Side-chain replacements in a nanobody against a PA14 domain-containing protein

The target is a PA14 domain-containing protein from Rhodobacterales.

Target sequence, possibly one domain of the protein: MKFVLSAAVALTLSGAAWAETLSLTPANPQPTTGQLLPGLAVSYAYGGGGRTLKEAEDRLKKAEPGTPLQGLSYLDGNDGDKTLTSTQAHKVAAAIDGYIRFDKAGTFEVDFFSNDGLKAKIGGKQVALFDGVHGCEPAGSVTVEVPQAGWYEFEATYFQRKGSACLMMDWSVDGEMEPVPDGVFAHSAG

Starting nanobody, numbered sequentially rather than by an antibody scheme: QVKLEESGGGSVQAGGSLRLSCAASGHSLKTATMGWFRQVPGKEREGVARILGYRGMTWYADSVRDRFTISQDNAKNTVYLQMNSLKLEDTAIYYCTLARKAPGFDPEKWKVWGQGTQVTVSS

Co-folded model of the target and the binder:
């Protein structure tokens, strides 16, 4: 029995020891209702034939504000559909900023789907890195630890080149993966 | 810990059908990307099909599109490959595989592999 202790946690040790869990940091200070608008703020840069997040970041140095994203529920569409809330169907880079709300503490699975590339952070941790040109595919799930209910900073870099586009986020609710509802996203009023 | 066991391989005449199964243990298939690859001796493994079950999303190699169907039964923790209209060039060892990151059809990005099951198509 005393053994445990040192082994701590002993345990059930083996499974837990191999899981990589990203501990998120809540926004500090927590934004208040009056400080927030619905959806995620976005800025766009257009043109350029970039095929990487690095190239997208360079283009975004001259980005212009766009209509906020209502959430991360932009399903794969058809070639010719405008990318996200932008005015163009192709060659779009986006800088996305704001907050995501977790309604309770706990451990969550998180995954993103992107066409084309995506890099995303939540609460100071990189939760997606899916560089390059590809169809609407999962970035790969990660496990996050949410220490408290509340708002977490969200930031992402996204780009799309040709064809269709998508950008979606899923998370676990009671152990089952589901789309993240639009209503948990917000951005600063100013 | 995670194990994948393929079954359902065998010999069939061209134009026939086979159904491969891959039972997983030690991991739920719900959040994983599952896939089938195949290999002809002396050649590289090539991707055949992939599935992400909870979203109902599937991907196919061009050479098998419209002939093969990947599906998943979460209650049985099993992924299937239905192979119809089989051709001589479909002869290969078929491998089930699993990944948590977006691996595409790059075999080096898939982490867990089954032992393989032989499919032989004859004229």

All structures and binding effects described here are computed, and none has been measured.

The first variant carries P103V in the binder's CDR3. The starting design has no reliable placement on the target, so P103 has no contacts to describe. Compared with the start, predicted binding is far stronger. The nanobody now settles into a defined pose, with V103 just grazing target P138. So slight a contact hardly explains the gain; removing proline's backbone constraint may let the loop take a better shape. This variant becomes the parent.

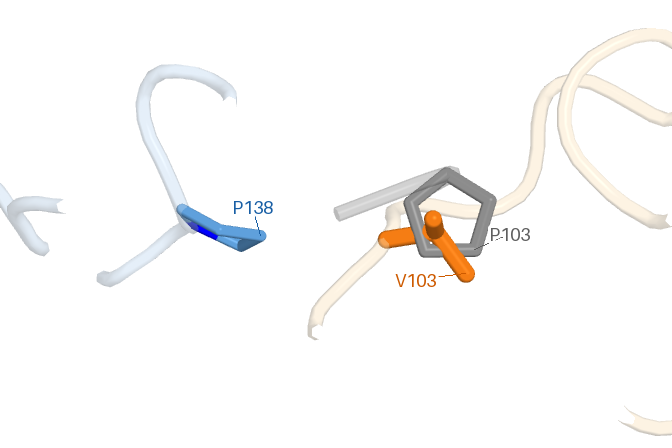
P103V near target P138, with the old binder laid onto the new pose, the old side chain in gray, the new one in orange and the target in blue. In every panel, a dashed line is a polar contact in that particular model; some don't hold up in repeat predictions, and the text doesn't count them.

Next comes T31I/R55L/A102G. In the parent, T31 rests on target E176, and A102 on target F113 and P138. Binder R55 lies against target M168, D170 and P179 and forms a salt bridge with D170. With these replacements, the binder is expected to bind much less tightly. No dependable pose emerges, and the parent stays. Leucine cannot pair with an acid and glycine lacks alanine's methyl group, so either loss could contribute.

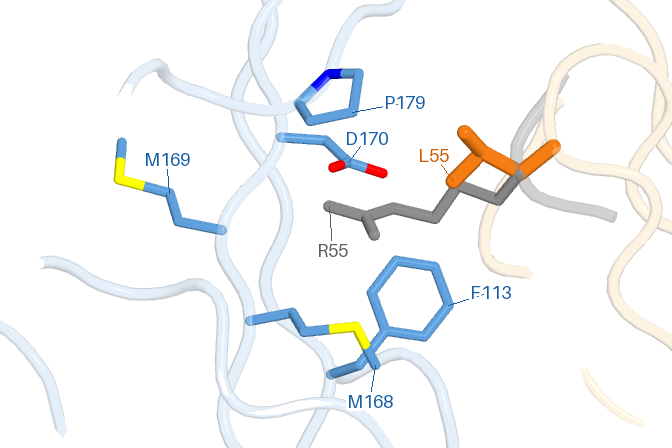
R55L, laid onto the parent's pose, near target F113, M168, D170 and P179.

Y54R/K101G/V103P alters CDR2 and CDR3. Binder Y54 hydrogen-bonds to target D170 and packs against D170, M177, E178 and P179, while binder K101 and V103 brush target S141 and P138, respectively. If the binder acquires all three, the complex is predicted to be far less stable. The variant cannot be placed reliably and is dropped. Restoring the starting proline might be enough to explain this, though the tyrosine ring is lost too.

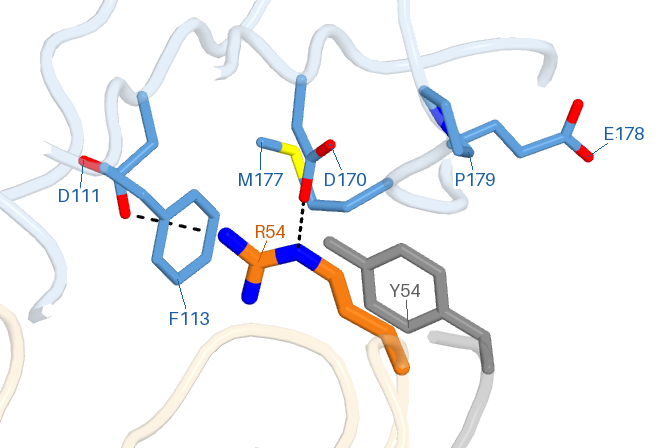
Y54R among target D111, F113, D170, M177, E178 and P179.

R55Y changes only the arginine that pairs with target D170 and lies against M168 and P179. Against the parent, its computed binding is weaker. Y55 keeps those neighbors, reaches target L75 and F113, and hydrogen-bonds to D170. Elsewhere, binder T31 gains a hydrogen bond to target E176, and binder K101 gains a salt bridge to target E109 and a hydrogen bond to S141. The added contacts apparently do not repay the lost charge pair with D170, and R55 is retained.

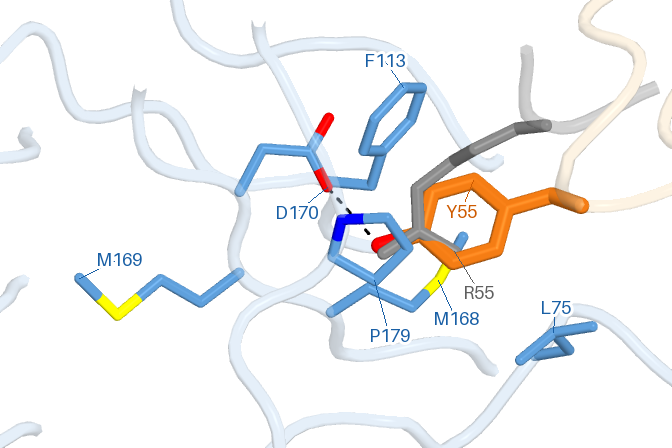
R55Y among target L75, F113, M168, D170 and P179.

G104V adds a side chain where the binder's glycine lightly meets target E137 and P138. With it, the binder is expected to bind about as tightly as before. V104 packs against target P138, so there seems to be room for a branched group but little reward for it. The parent is unchanged.

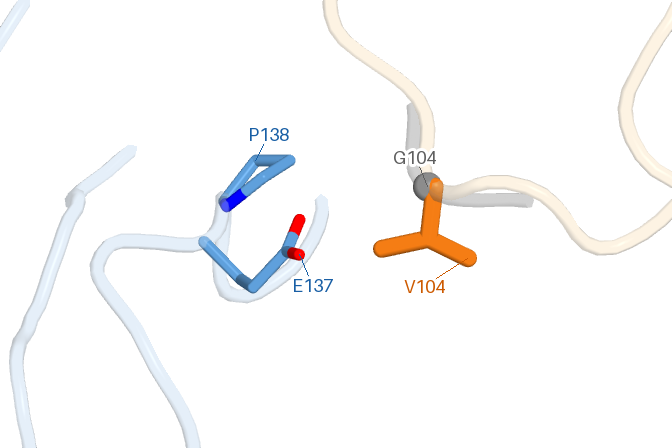
G104V beside target E137 and P138.

K101R/F105W replaces the lysine that skims target S141 and a phenylalanine with no lasting target contact. Given this pair, the modelled complex is about as stable as before. R101 forms a salt bridge with target E109, W105 grazes target E137, and binder R55 picks up packing on target F113. These contacts bring no clear net gain, perhaps because exposed charges already interact well with water, or because the two replacements offset each other. The pair is not adopted.

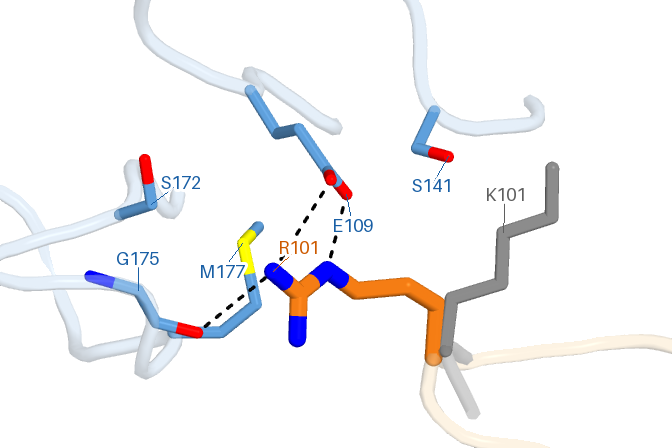
K101R with target E109, S141, S172, G175 and M177.

Y54R/K101V/A102T changes the tyrosine lying on target D170 and M177 to P179, the lysine near target S141, and the alanine on target F113 and P138. Relative to the parent, predicted binding is far weaker. The variant has no convincing pose and is set aside. V103 is present this time, so the cause lies elsewhere. Arginine may be a poor substitute for the ring despite the nearby acids, or threonine may crowd the alanine's site.

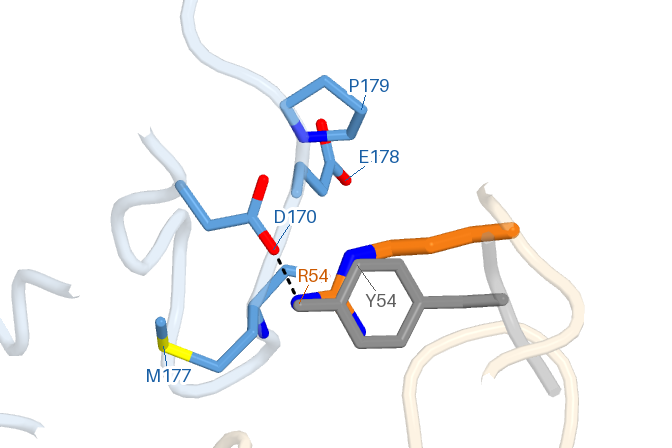
Y54R beside target D170, M177, E178 and P179.

In L52W/Y54I/G104Y, the old leucine rests on target F113, the tyrosine bonds to target D170, and the glycine sits at the edge of target E137 and P138. With this set, the binder is expected to hold on much less tightly. Its position becomes uncertain, and the parent stands. Two new aromatic groups may be too bulky, while isoleucine offers neither tyrosine's flat face nor its hydroxyl.

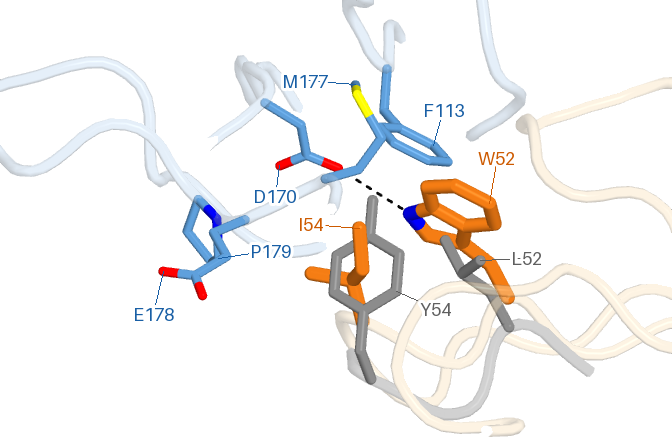
Y54I and L52W with target F113, D170, M177, E178 and P179.

Y54E/K101Y again replaces the tyrosine on target D170 and M177 to P179, along with the lysine by target S141. Should the binder take both, the complex is predicted to be far less stable. No trustworthy pose is found, and neither replacement is kept. Glutamate would bring a negative charge close to target D170 and E178, making repulsion a plausible cause, although K101Y may share the blame.

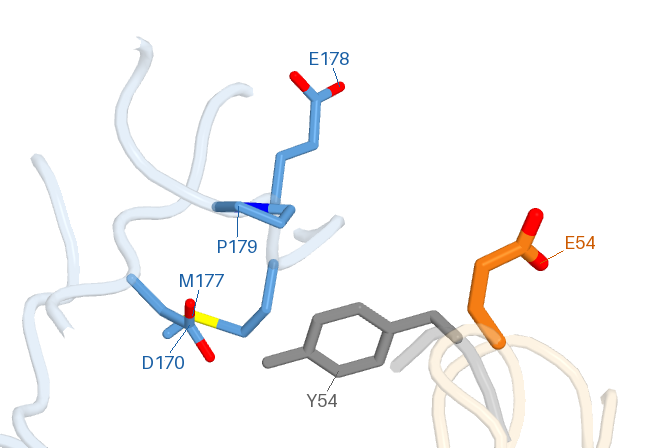
Y54E, laid onto the parent's pose, near target D170, M177, E178 and P179.

T31S/L52M/R55G affects the threonine on target E176, the leucine on target F113 and the arginine paired with target D170. Set against the parent, computed binding is much weaker. The binder has no settled placement, so the parent carries on. The first two replacements are chemically mild, which casts suspicion on R55G, since glycine removes both the charge and the long chain that covered target M168 and P179.

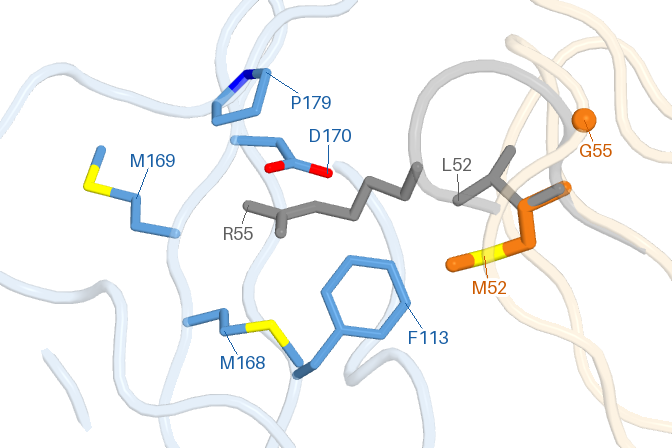
R55G and L52M, laid onto the parent's pose, near target F113, M168, D170 and P179.

The next variant is R50T/A102S/G104A. Binder R50 forms a salt bridge with target E137, binder A102 sits on target F113 and P138, and binder G104 brushes target E137 and P138. With these changes, the binder is expected to bind far less tightly. The pose is no longer well defined, and the variant is discarded. Losing the salt bridge is one likely cost, and placing a serine hydroxyl against nonpolar rings may be another.

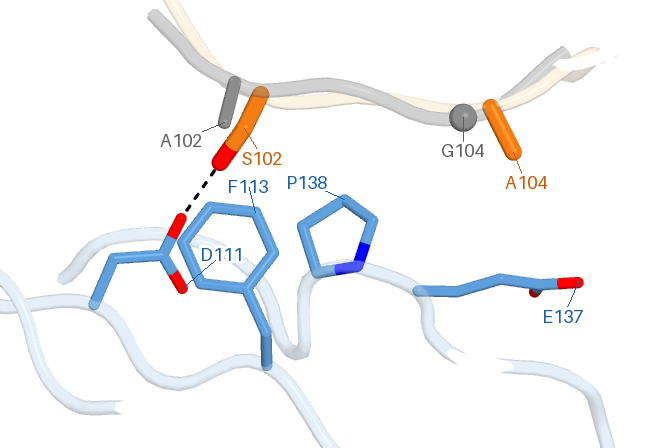
A102S and G104A with target D111, F113, E137 and P138.

L29I/K101R/W110Y combines two binder positions that have no steady target contact with the lysine that grazes target S141. Once the binder acquires them, the modelled complex is more stable. The pose shifts, and R101 forms a salt bridge with target E109, packs against E109 and M177, and hydrogen-bonds to the backbone of G175. Binder R55 also reaches target F113, while I29 and Y110 still make no lasting contact with the target.

Arginine's broad charged group can engage an acid and a backbone carbonyl together, which may help here. Yet K101R brought no clear gain alongside F105W, so it cannot take the credit alone, and the other replacements may adjust how the loops sit. All three pass into the new parent.

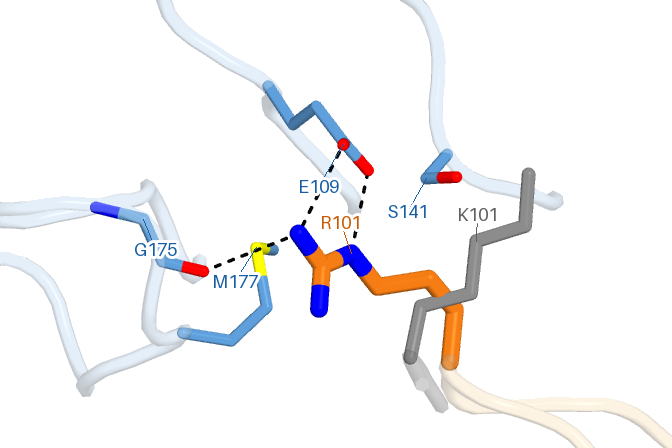
K101R with target E109, S141, G175 and M177.

T31N/G104P replaces the threonine against target E176 and the glycine that skims target E137 and P138. Compared with the new parent, predicted binding is stronger. N31 and P104 touch the same residues as their predecessors, while binder R55 loses its packing on target F113 and binder R101 its packing on target E109, though that salt bridge remains. The contacts do not explain the gain. Proline may stiffen CDR3 in a useful shape, but its effect is not separated from that of asparagine. Both are carried forward.

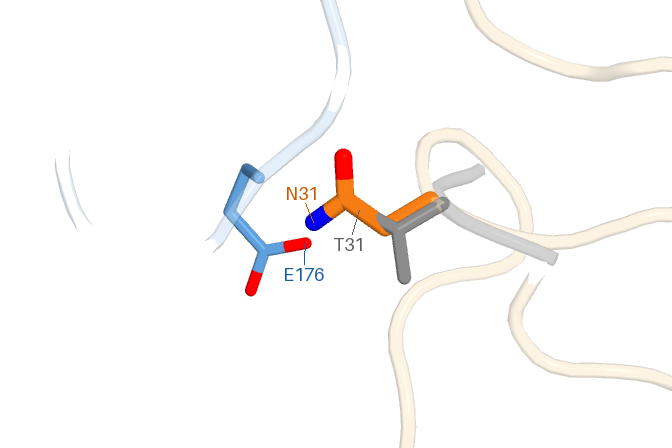
T31N beside target E176.

R50E/R55K/M57P lies wholly in CDR2. Binder R50 pairs with target E137, binder R55 pairs with target D170 and covers M168 and P179, and binder M57 rests on target F113 and M168. With this trio, the binder is expected to bind much less tightly. No credible pose remains, and the parent is retained. Glutamate could repel target E137, and proline could distort the loop while removing methionine's packing. Whether lysine alone would serve at position 55 is unresolved.

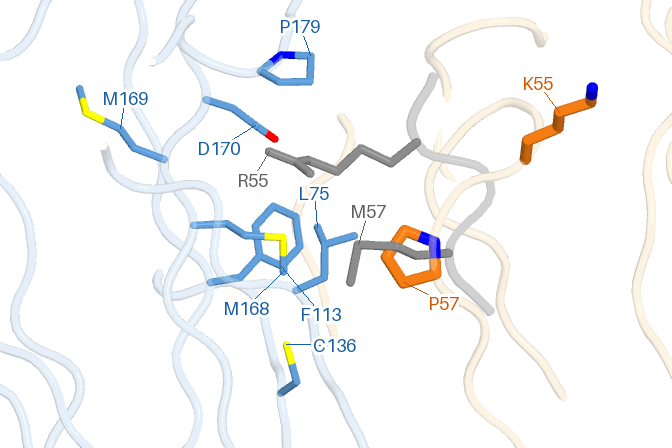
R55K and M57P, laid onto the parent's pose, near target L75, F113, M168, D170 and P179.

N31K puts a positive charge where the binder's asparagine meets target E176. Assuming this replacement, the complex is predicted to be about as stable as before. K31 keeps the packing and adds a salt bridge to E176. The cost of desolvating and ordering a flexible lysine may cancel the attraction, and N31 stays.

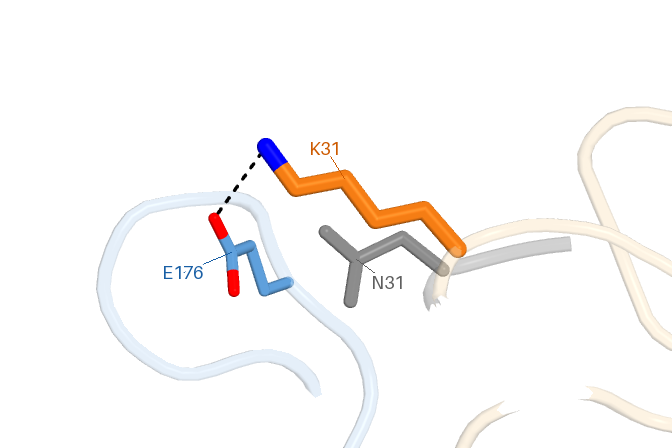
N31K beside target E176.

The best design overall is therefore L29I/T31N/K101R/P103V/G104P/W110Y. It has a confidently modelled interface and is predicted to bind far more strongly than the start.

Final sequence: QVKLEESGGGSVQAGGSLRLSCAASGHSIKNATMGWFRQVPGKEREGVARILGYRGMTWYADSVRDRFTISQDNAKNTVYLQMNSLKLEDTAIYYCTLARRAVPFDPEKYKVWGQGTQVTVSS

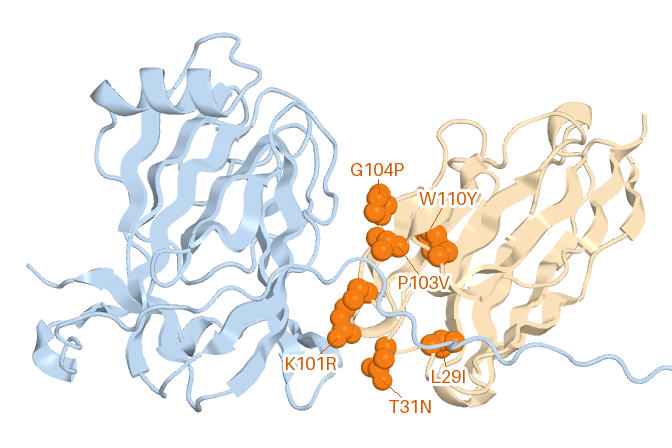
The final complex, with the target in pale blue, the binder in pale orange and the side chains that differ from the start as orange spheres.

For this target, the predictions favor a binder that pairs arginines with surface acids and covers the nonpolar residues around them. CDR2 carries much of the interface, with R50 facing target E137 and R55 facing target D170. Binder Y54 supplies a hydroxyl for D170 and a ring for target M177 to P179. Hydrophobic L52, M57 and W59 gather on target F113, with M57 also covering target M168 and W59 hydrogen-bonding to the backbone of target C136.

In CDR3, the favored combination has arginine at 101 for target E109, G175 and M177, a small nonpolar alanine at 102 for target F113 and P138, valine at 103 and proline at 104. In CDR1, asparagine and lysine at 31 serve about equally against target E176. Of the retained replacements, only P103V shows a predicted benefit on its own.

The predictions argue against proline at binder position 103 and tyrosine at 55. They also disfavor every variant that replaces R50, L52, Y54, M57 or A102, although those changes all come in combinations. An extra contact or salt bridge is not enough reason to keep a replacement, since several variants gain one with no improvement in predicted binding.